Student: The target is Endonuclease III from Deinococcaceae.

Target sequence: MARSPLPLSVQHPAPSSLPEISRRLAEQYLPLPPLPSVSREPLDGLIRTILSQQNVAPITRRQFEGLKAAYPRWEAALADGPDGIETTLRAAGGGLARVKAQAIWGTLNQLEEQRGELSLRDTRQLPDQAVRSLLEGLPGVGMKTASCVLLFDLARPAMPVDTHIDRISKRLELLPTQWNAVKVERWYDEVLPRQWQDRYTFHVSMIRHGQQTCRAQRPRCELCVLQDLCPSAGLVLEGSG

Starting binder: MNLEEVKEKYDLKFDEIEGYNLYSWPYKDPYGIKANAIAEKDGKFYFFENDSPPFEFEDEKDAIDYFEAVVEEYKPYR

Backbone model:
């Protein structure tokens, strides 16, 4: 059989510094990483991830708790319809209530139609790619949402990429600047160790680094633990006032 | 300057939630879904960005300086 196109890691090999970069970030931002844990009901995690769009964490939690209070079982939310879900979300506050309600209802409807059960608990028996395909087939669930559920709710070694990870990867010149988030995520999936803890720690520590140090505006390269490994730091430090 | 003055200066939305006094300023970035807040709980100060874990400060001034750096860079998008 003809082989698939070359992996991204063959076209753009990871620099030998990547393990050291990972180690320094872990030491600085997450020195005591948690053990992997699978959510009791991963559908809850998926819904929470949908709610997290344009929300800070306390608001996401309030919206989720509002849904759980209004709908003790997700079957009730499916029956109430997208308008009922929207009303519940608006009462809790937060952004994008209509879009989120439609994605949540559509997800519940599709799970009922395709699987006959409003649960993702049975996914613990499936291989990683089958779970990803299931999640990505749901309305409003793209690659990043699926990767977040895999990493945070299913203890599967996904590596979701956000704006911080994208920016830092490109400033470190680990991968081409023209790559979109899909290619960046695929590349990390090829080059990072396939252990949940390594990927969780890298994901979290990169985001903390982007928030605290390698900021979008005015990166604090003088405080950066990666300064000596970073091609971009020389230009910033020479021009800093 | 204190958080009440920051709220007025940037016209922030106030919420009492999870023991936080939370002051939020949503804005768009190139991905169009970024939200930010500065908060106080039990004498400590926090910065929230989207669903990420908060960044904690012991000192109100340091939290406000951080918040202002973020908001001033994105002020045209509000």
């Amino acid at each position: 059989m003809a082989r698939s196109p070359l992996p991204l890691s063959v076209q753009h090999p990871a620099p030998s510094s990547l393990p050291e970069i990972s180690r320094r970030l872990a030491e600085q931002y997450l020195p005591l990483p948690p053990l992997p844990s699978v959510s009791r009901e991963p559908l809850d995690g998926l819904i929470r991830t949908i709610l997290s769009q344009q929300n800070v964490a306390p608001i996401t939690r309030r919206q989720f708790e509002g849904l759980k209070a209004a709908y003790p079982r997700w079957e009730a939310a499916l029956a109430d319809g997208p308008d009922g879900i929207e009303t519940t979300l608006r009462a809790a506050g937060g952004g994008l209530a209509r879009v989120k309600a439609q994605a949540i209802w559509g997800t519940l409807n599709q799970l009922e139609e395709q699987r006959g059960e409003l649960s993702l608990r049975d996914t613990r028996q499936l291989p990683d790619q089958a779970v990803r395909s299931l999640l990505e087939g749901l309305p409003g669930v793209g690659m990043k949402t699926a990767s977040c559920v895999l990493l945070f709710d299913l203890a599967r070694p996904a590596m979701p990429v956000d704006t911080h990870i994208d920016r830092i990867s490109k400033r470190l010149e680990l991968l081409p600047t023209q790559w979109n988030a899909v290619k960046v995520e695929r590349w990390y999936d090829e080059v990072l160790p396939r252990q949940w803890q390594d990927r969780y720690t890298f994901h979290v520590s990169m985001i903390r680094h982007g928030q605290q140090t390698c900021r979008a505006q005015r990166p604090r390269c003088e405080l950066c633990v990666l300064q000596d490994l970073c091609p971009s730091a020389g230009l910033v430090l020479e021009g800093s006032g | 300057m204190n958080l009440e003055e920051v709220k007025e200066k940037y016209d922030l939305k106030f919420d009492e939630i999870e023991g936080y006094n939370l002051y939020s300023w949503p804005y768009k970035d190139p991905y169009g879904i970024k939200a930010n807040a500065i908060a106080e709980k039990d004498g400590k100060f926090y910065f929230f960005e989207n669903d990420s874990p908060p960044f904690e400060f012991e000192d109100e001034k340091d939290a406000i300086d951080y918040f202002e750096a973020v908001v001033e860079e994105y002020k045209p998008y509000r």

Tutor: All the structures and binding outcomes we discuss are computed predictions, not measurements.

Student: What does the binder mutation I17->V do?

Tutor: Its predicted effect is positive, so this variant becomes the template, the design that mutations build on. On the first strand, valine rests against the target's P58, I59 and R62, as isoleucine does. The binder's E16 gains a backbone hydrogen bond to R62, so the smaller side chain may let the strand settle better.

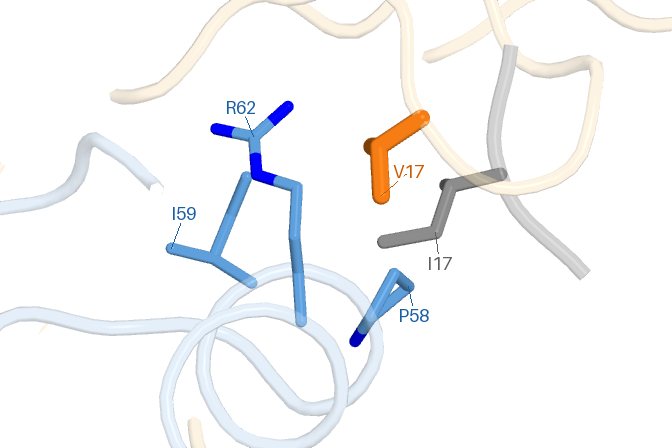
I17->V beside the target's P58, I59 and R62, with the old side chain gray, the new one orange and target residues blue. The close-ups each come from a single predicted structure, whose polar contacts are dashed; the discussion ignores those that don't recur across predictions.

Student: And E18->V?

Tutor: The predicted effect is strongly negative. This loop glutamate lies against the target's P58 and forms a salt bridge with its R61. With valine, no reliable binding arrangement emerges, suggesting that the charge pair helps anchor the binder.

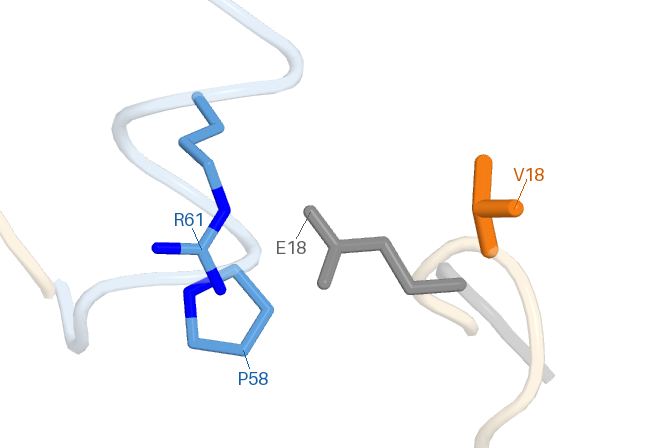
E18->V overlaid on the template's pose, near the target's P58 and R61.

Student: What about D15->M with E73->V?

Tutor: Strongly negative in the prediction. The binder sits differently: position 15 loses its salt bridge to the target's R62, and position 73, on the second helix, leaves the target's A216 and Q217 for P58 and I59. Either mutation could be responsible.

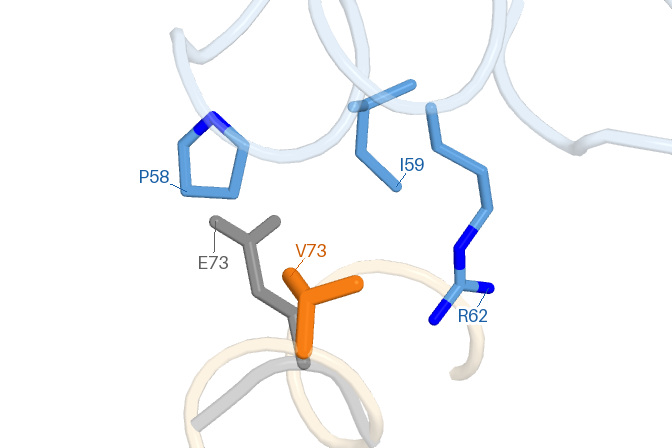
E73->V near the target's P58, I59 and R62, with the old binder overlaid on the new pose.

Student: How do L22->F and Y31->K fare?

Tutor: They have a large negative predicted effect. The template's L22 meets the target's V56 and P58, while its loop residue Y31 nestles against the target's V161, D162, T163 and A181 and hydrogen-bonds to D166. In the variant's different pose, phenylalanine has no stable partner and lysine pairs with the target's E173. Two separate footholds are lost together.

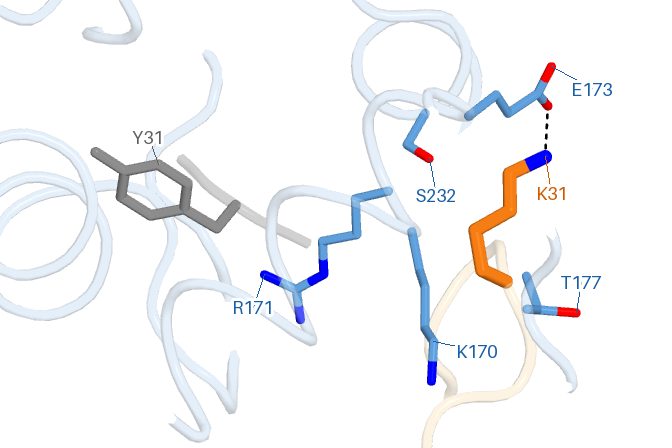
Y31->K near the target's R171, E173 and T177, with the old binder overlaid on the new pose.

Student: What happens with V17->G?

Tutor: The predicted effect is negative. Valine covers the target's P58, I59 and R62, whereas glycine only grazes P58. Trimming isoleucine helps, but this patch seems still to need a nonpolar side chain, and glycine may also loosen the strand.

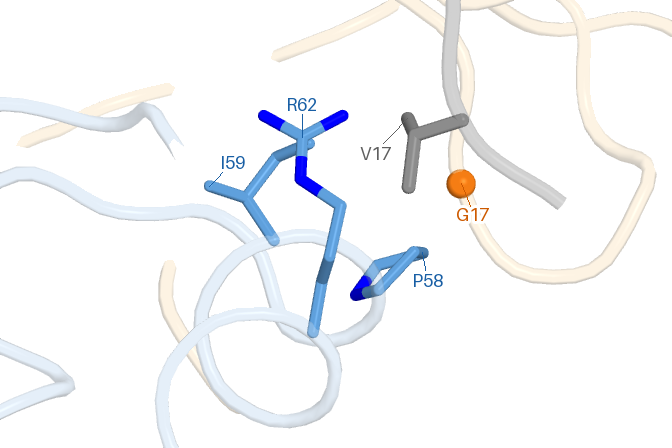
V17->G beside the target's P58, I59 and R62.

Student: And V17->E with F55->Q?

Tutor: The prediction is strongly negative, with no dependable pose. Glutamate brings charge to where valine meets the target's nonpolar P58 and I59, and glutamine replaces a fifth-strand ring lying against the target's Q211 and Q212. Both are plausible costs.

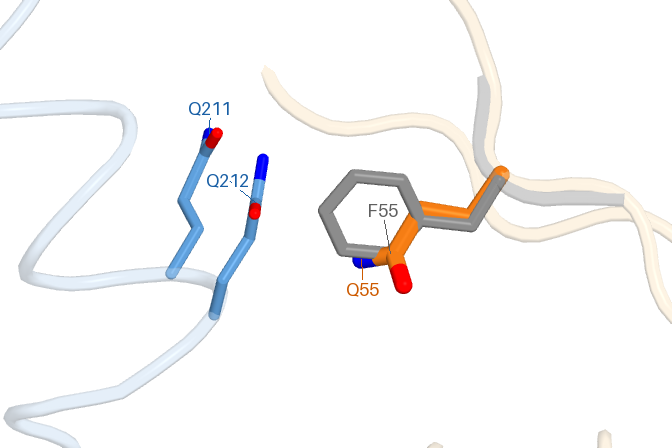
F55->Q overlaid on the template's pose, near the target's Q211 and Q212.

Student: What about N36->I with S52->A?

Tutor: The predicted effect is positive, and both enter the template. Position 36, on the third strand, only brushes the target's V56 before and after, while the binder's position 52 gives up a hydrogen bond to the target's Q211. The contacts don't explain the gain, though isoleucine generally suits strands better than asparagine.

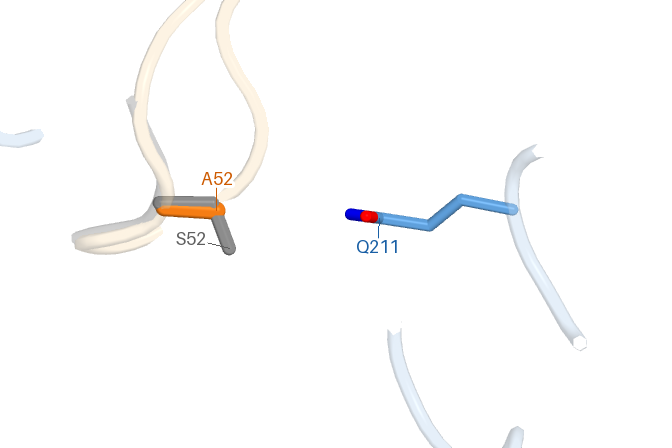
The binder's S52->A beside the target's Q211.

Student: How does K13->E with P30->V compare?

Tutor: Its predicted effect is strongly negative. Position 13 loses a faint contact with the target's G94, and position 30 gains one with Q54. The pose shifts, taking the binder's V17 off the target's I59, and its L22 off V56 and P58. Losing proline's rigidity or reversing the charge might cause that.

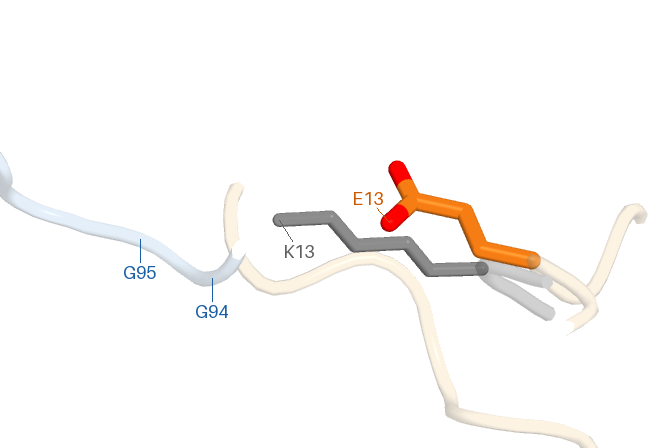
K13->E near the target's G94 and G95.

Student: And P30->S with A35->H?

Tutor: Also strongly negative, by the prediction. Position 30 has no lasting contact either way. The small A35 fits against the target's Q54 and N55; histidine adds a hydrogen bond to Q54's backbone, but the binder's Y31 loses the target's V161 and D162. Extra bulk or a looser loop may disturb the fit.

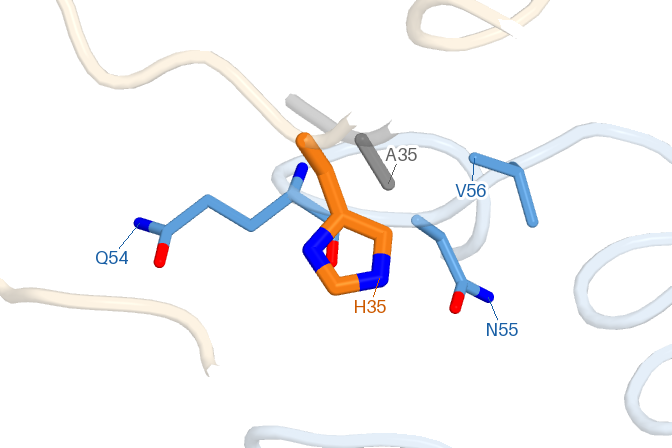
A35->H beside the target's Q54, N55 and V56.

Student: What does E49->W do?

Tutor: It has a negative predicted effect. This fourth-strand glutamate hydrogen-bonds to the target's H164 and Q211. Tryptophan touches both without those bonds, so bulk appears a poor substitute for polar pairing.

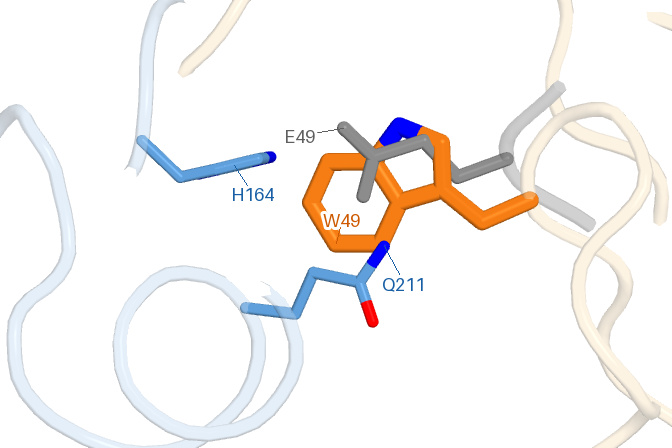
E49->W beside the target's H164 and Q211.

Student: What about K13->Y with Y66->N?

Tutor: The predicted effect is neutral, so the template stays. Position 13 loses its slight touch on the target's G94. On the second helix, position 66 trades a hydrogen bond to the target's Q211 backbone for one to R215, perhaps an even exchange.

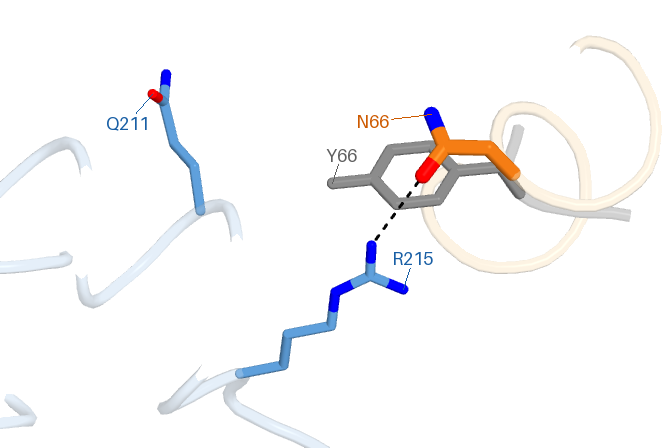
Y66->N near the target's Q211 and R215.

Student: And D15->Q with E49->S?

Tutor: A large negative effect is predicted. Glutamine keeps contact with the target's I59 but loses the R62 salt bridge, and serine seems too short to hydrogen-bond to the target's H164 and Q211. The binder's N50 also loses its backbone bond to the target's A57. Neither mutation can be blamed alone.

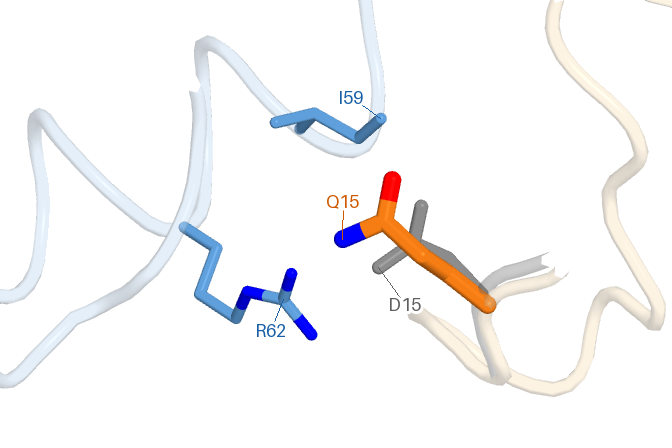
D15->Q near the target's I59 and R62, with the old binder overlaid on the new pose.

Student: How about K13->H with D29->I?

Tutor: The prediction is negative. These positions lose only glancing contacts, with the target's G94 and T163. The cost may be indirect, since the binder's E16, V17 and L22 lose contacts with the target's R62, I59 and V56, respectively.

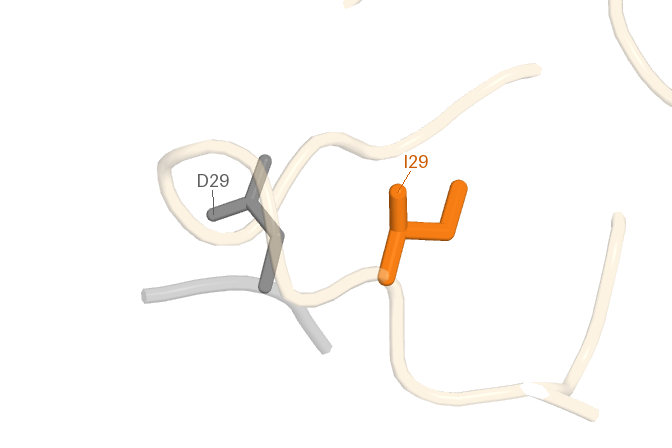
D29->I, with the old binder overlaid on the new pose.

Student: What comes of I36->V with N50->G?

Tutor: Predicted binding is about the same, and neither is kept. Valine skims the target's V56 as isoleucine does. Position 50 bonds to the target's A57 backbone to backbone, which glycine can still do.

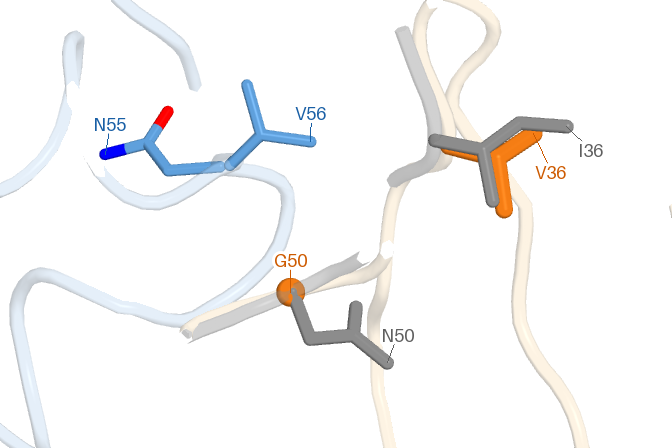
N50->G and I36->V near the target's N55 and V56.

Student: And D15->I with I33->D?

Tutor: The predicted effect is neutral, leaving the template unchanged. Isoleucine at 15 loses the salt bridge but leans on the target's I59 and R62, so that charge appears dispensable here. Aspartate at 33 keeps the backbone bond to the target's Q54 and the contact with L96, and adds Q53. The two effects could also offset each other.

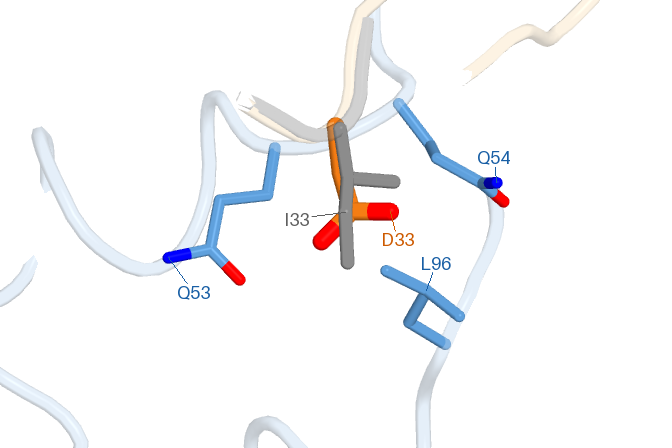
I33->D beside the target's Q53, Q54 and L96.

Student: What about I33->F with A52->S?

Tutor: This pair has a positive predicted effect and joins the template. On the third strand, phenylalanine keeps the contacts with the target's Q54 and L96 and extends to Q53. The restored serine regains its hydrogen bond to the target's Q211. Broader packing, that bond or both may help.

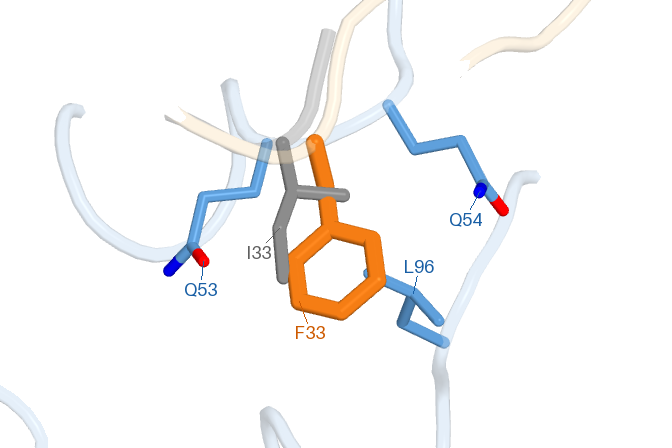
I33->F beside the target's Q53, Q54 and L96.

Student: And D51->S with P53->D?

Tutor: Essentially no change is predicted, so neither is kept. In this loop, position 51 loses its hydrogen bond to the target's S52, while position 53 turns a marginal contact with the target's R208 into a salt bridge. Gain and loss may cancel.

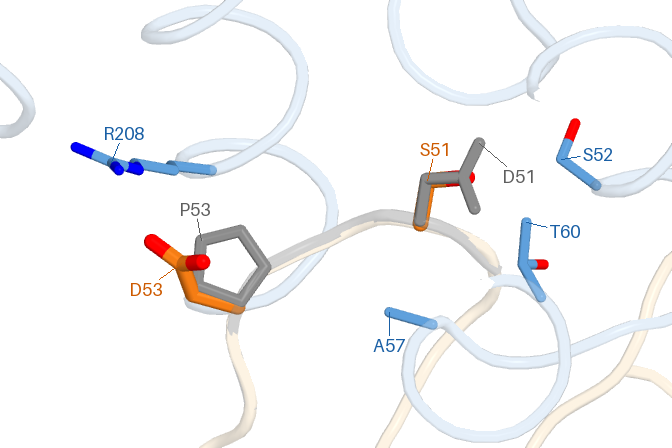
D51->S and P53->D near the target's S52, A57, T60 and R208.

Student: Which design is best overall?

Tutor: The template carrying I17->V, I33->F and N36->I, whose predicted binding is far better than the start's.

Final binder: MNLEEVKEKYDLKFDEVEGYNLYSWPYKDPYGFKAIAIAEKDGKFYFFENDSPPFEFEDEKDAIDYFEAVVEEYKPYR

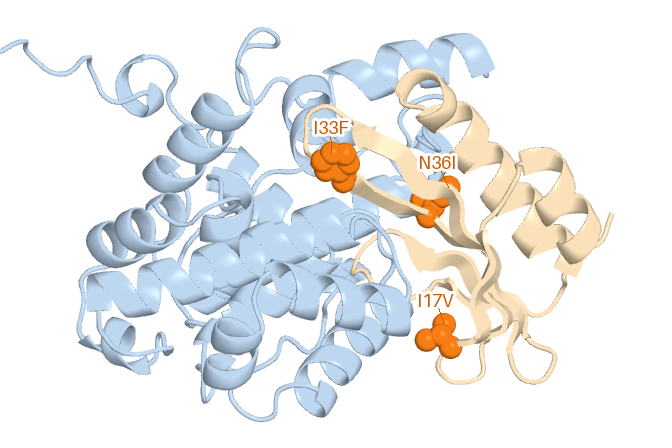
The final complex, with the target pale blue, the binder pale orange and side chains that differ from the start as orange spheres.

Student: So what does this target want from a binder?

Tutor: The predictions favor nonpolar cover over the target's V56, P58 and I59, supplied by the binder's V17, Y20, L22, A37 and F48, with valine the best residue tried at 17. Beside that patch, they favor an acid at binder position 18 for the target's R61. Position 15 seems able to meet the target's R62 through either charge or packing.

Elsewhere, the favored design sets Y31 against the target's surface around D166, F33 and a small A35 along the target's Q54, and a hydrogen-bonding E49 by the target's H164. Binder position 36 accepts isoleucine or valine.

The predictions argue against glycine at 17, valine at 18 and tryptophan at 49. Less certainly, because these mutations come in pairs, they disfavor charge at 17, extra bulk at 22 or 35, a short side chain at 49, and replacing the binder's P30 or Y31.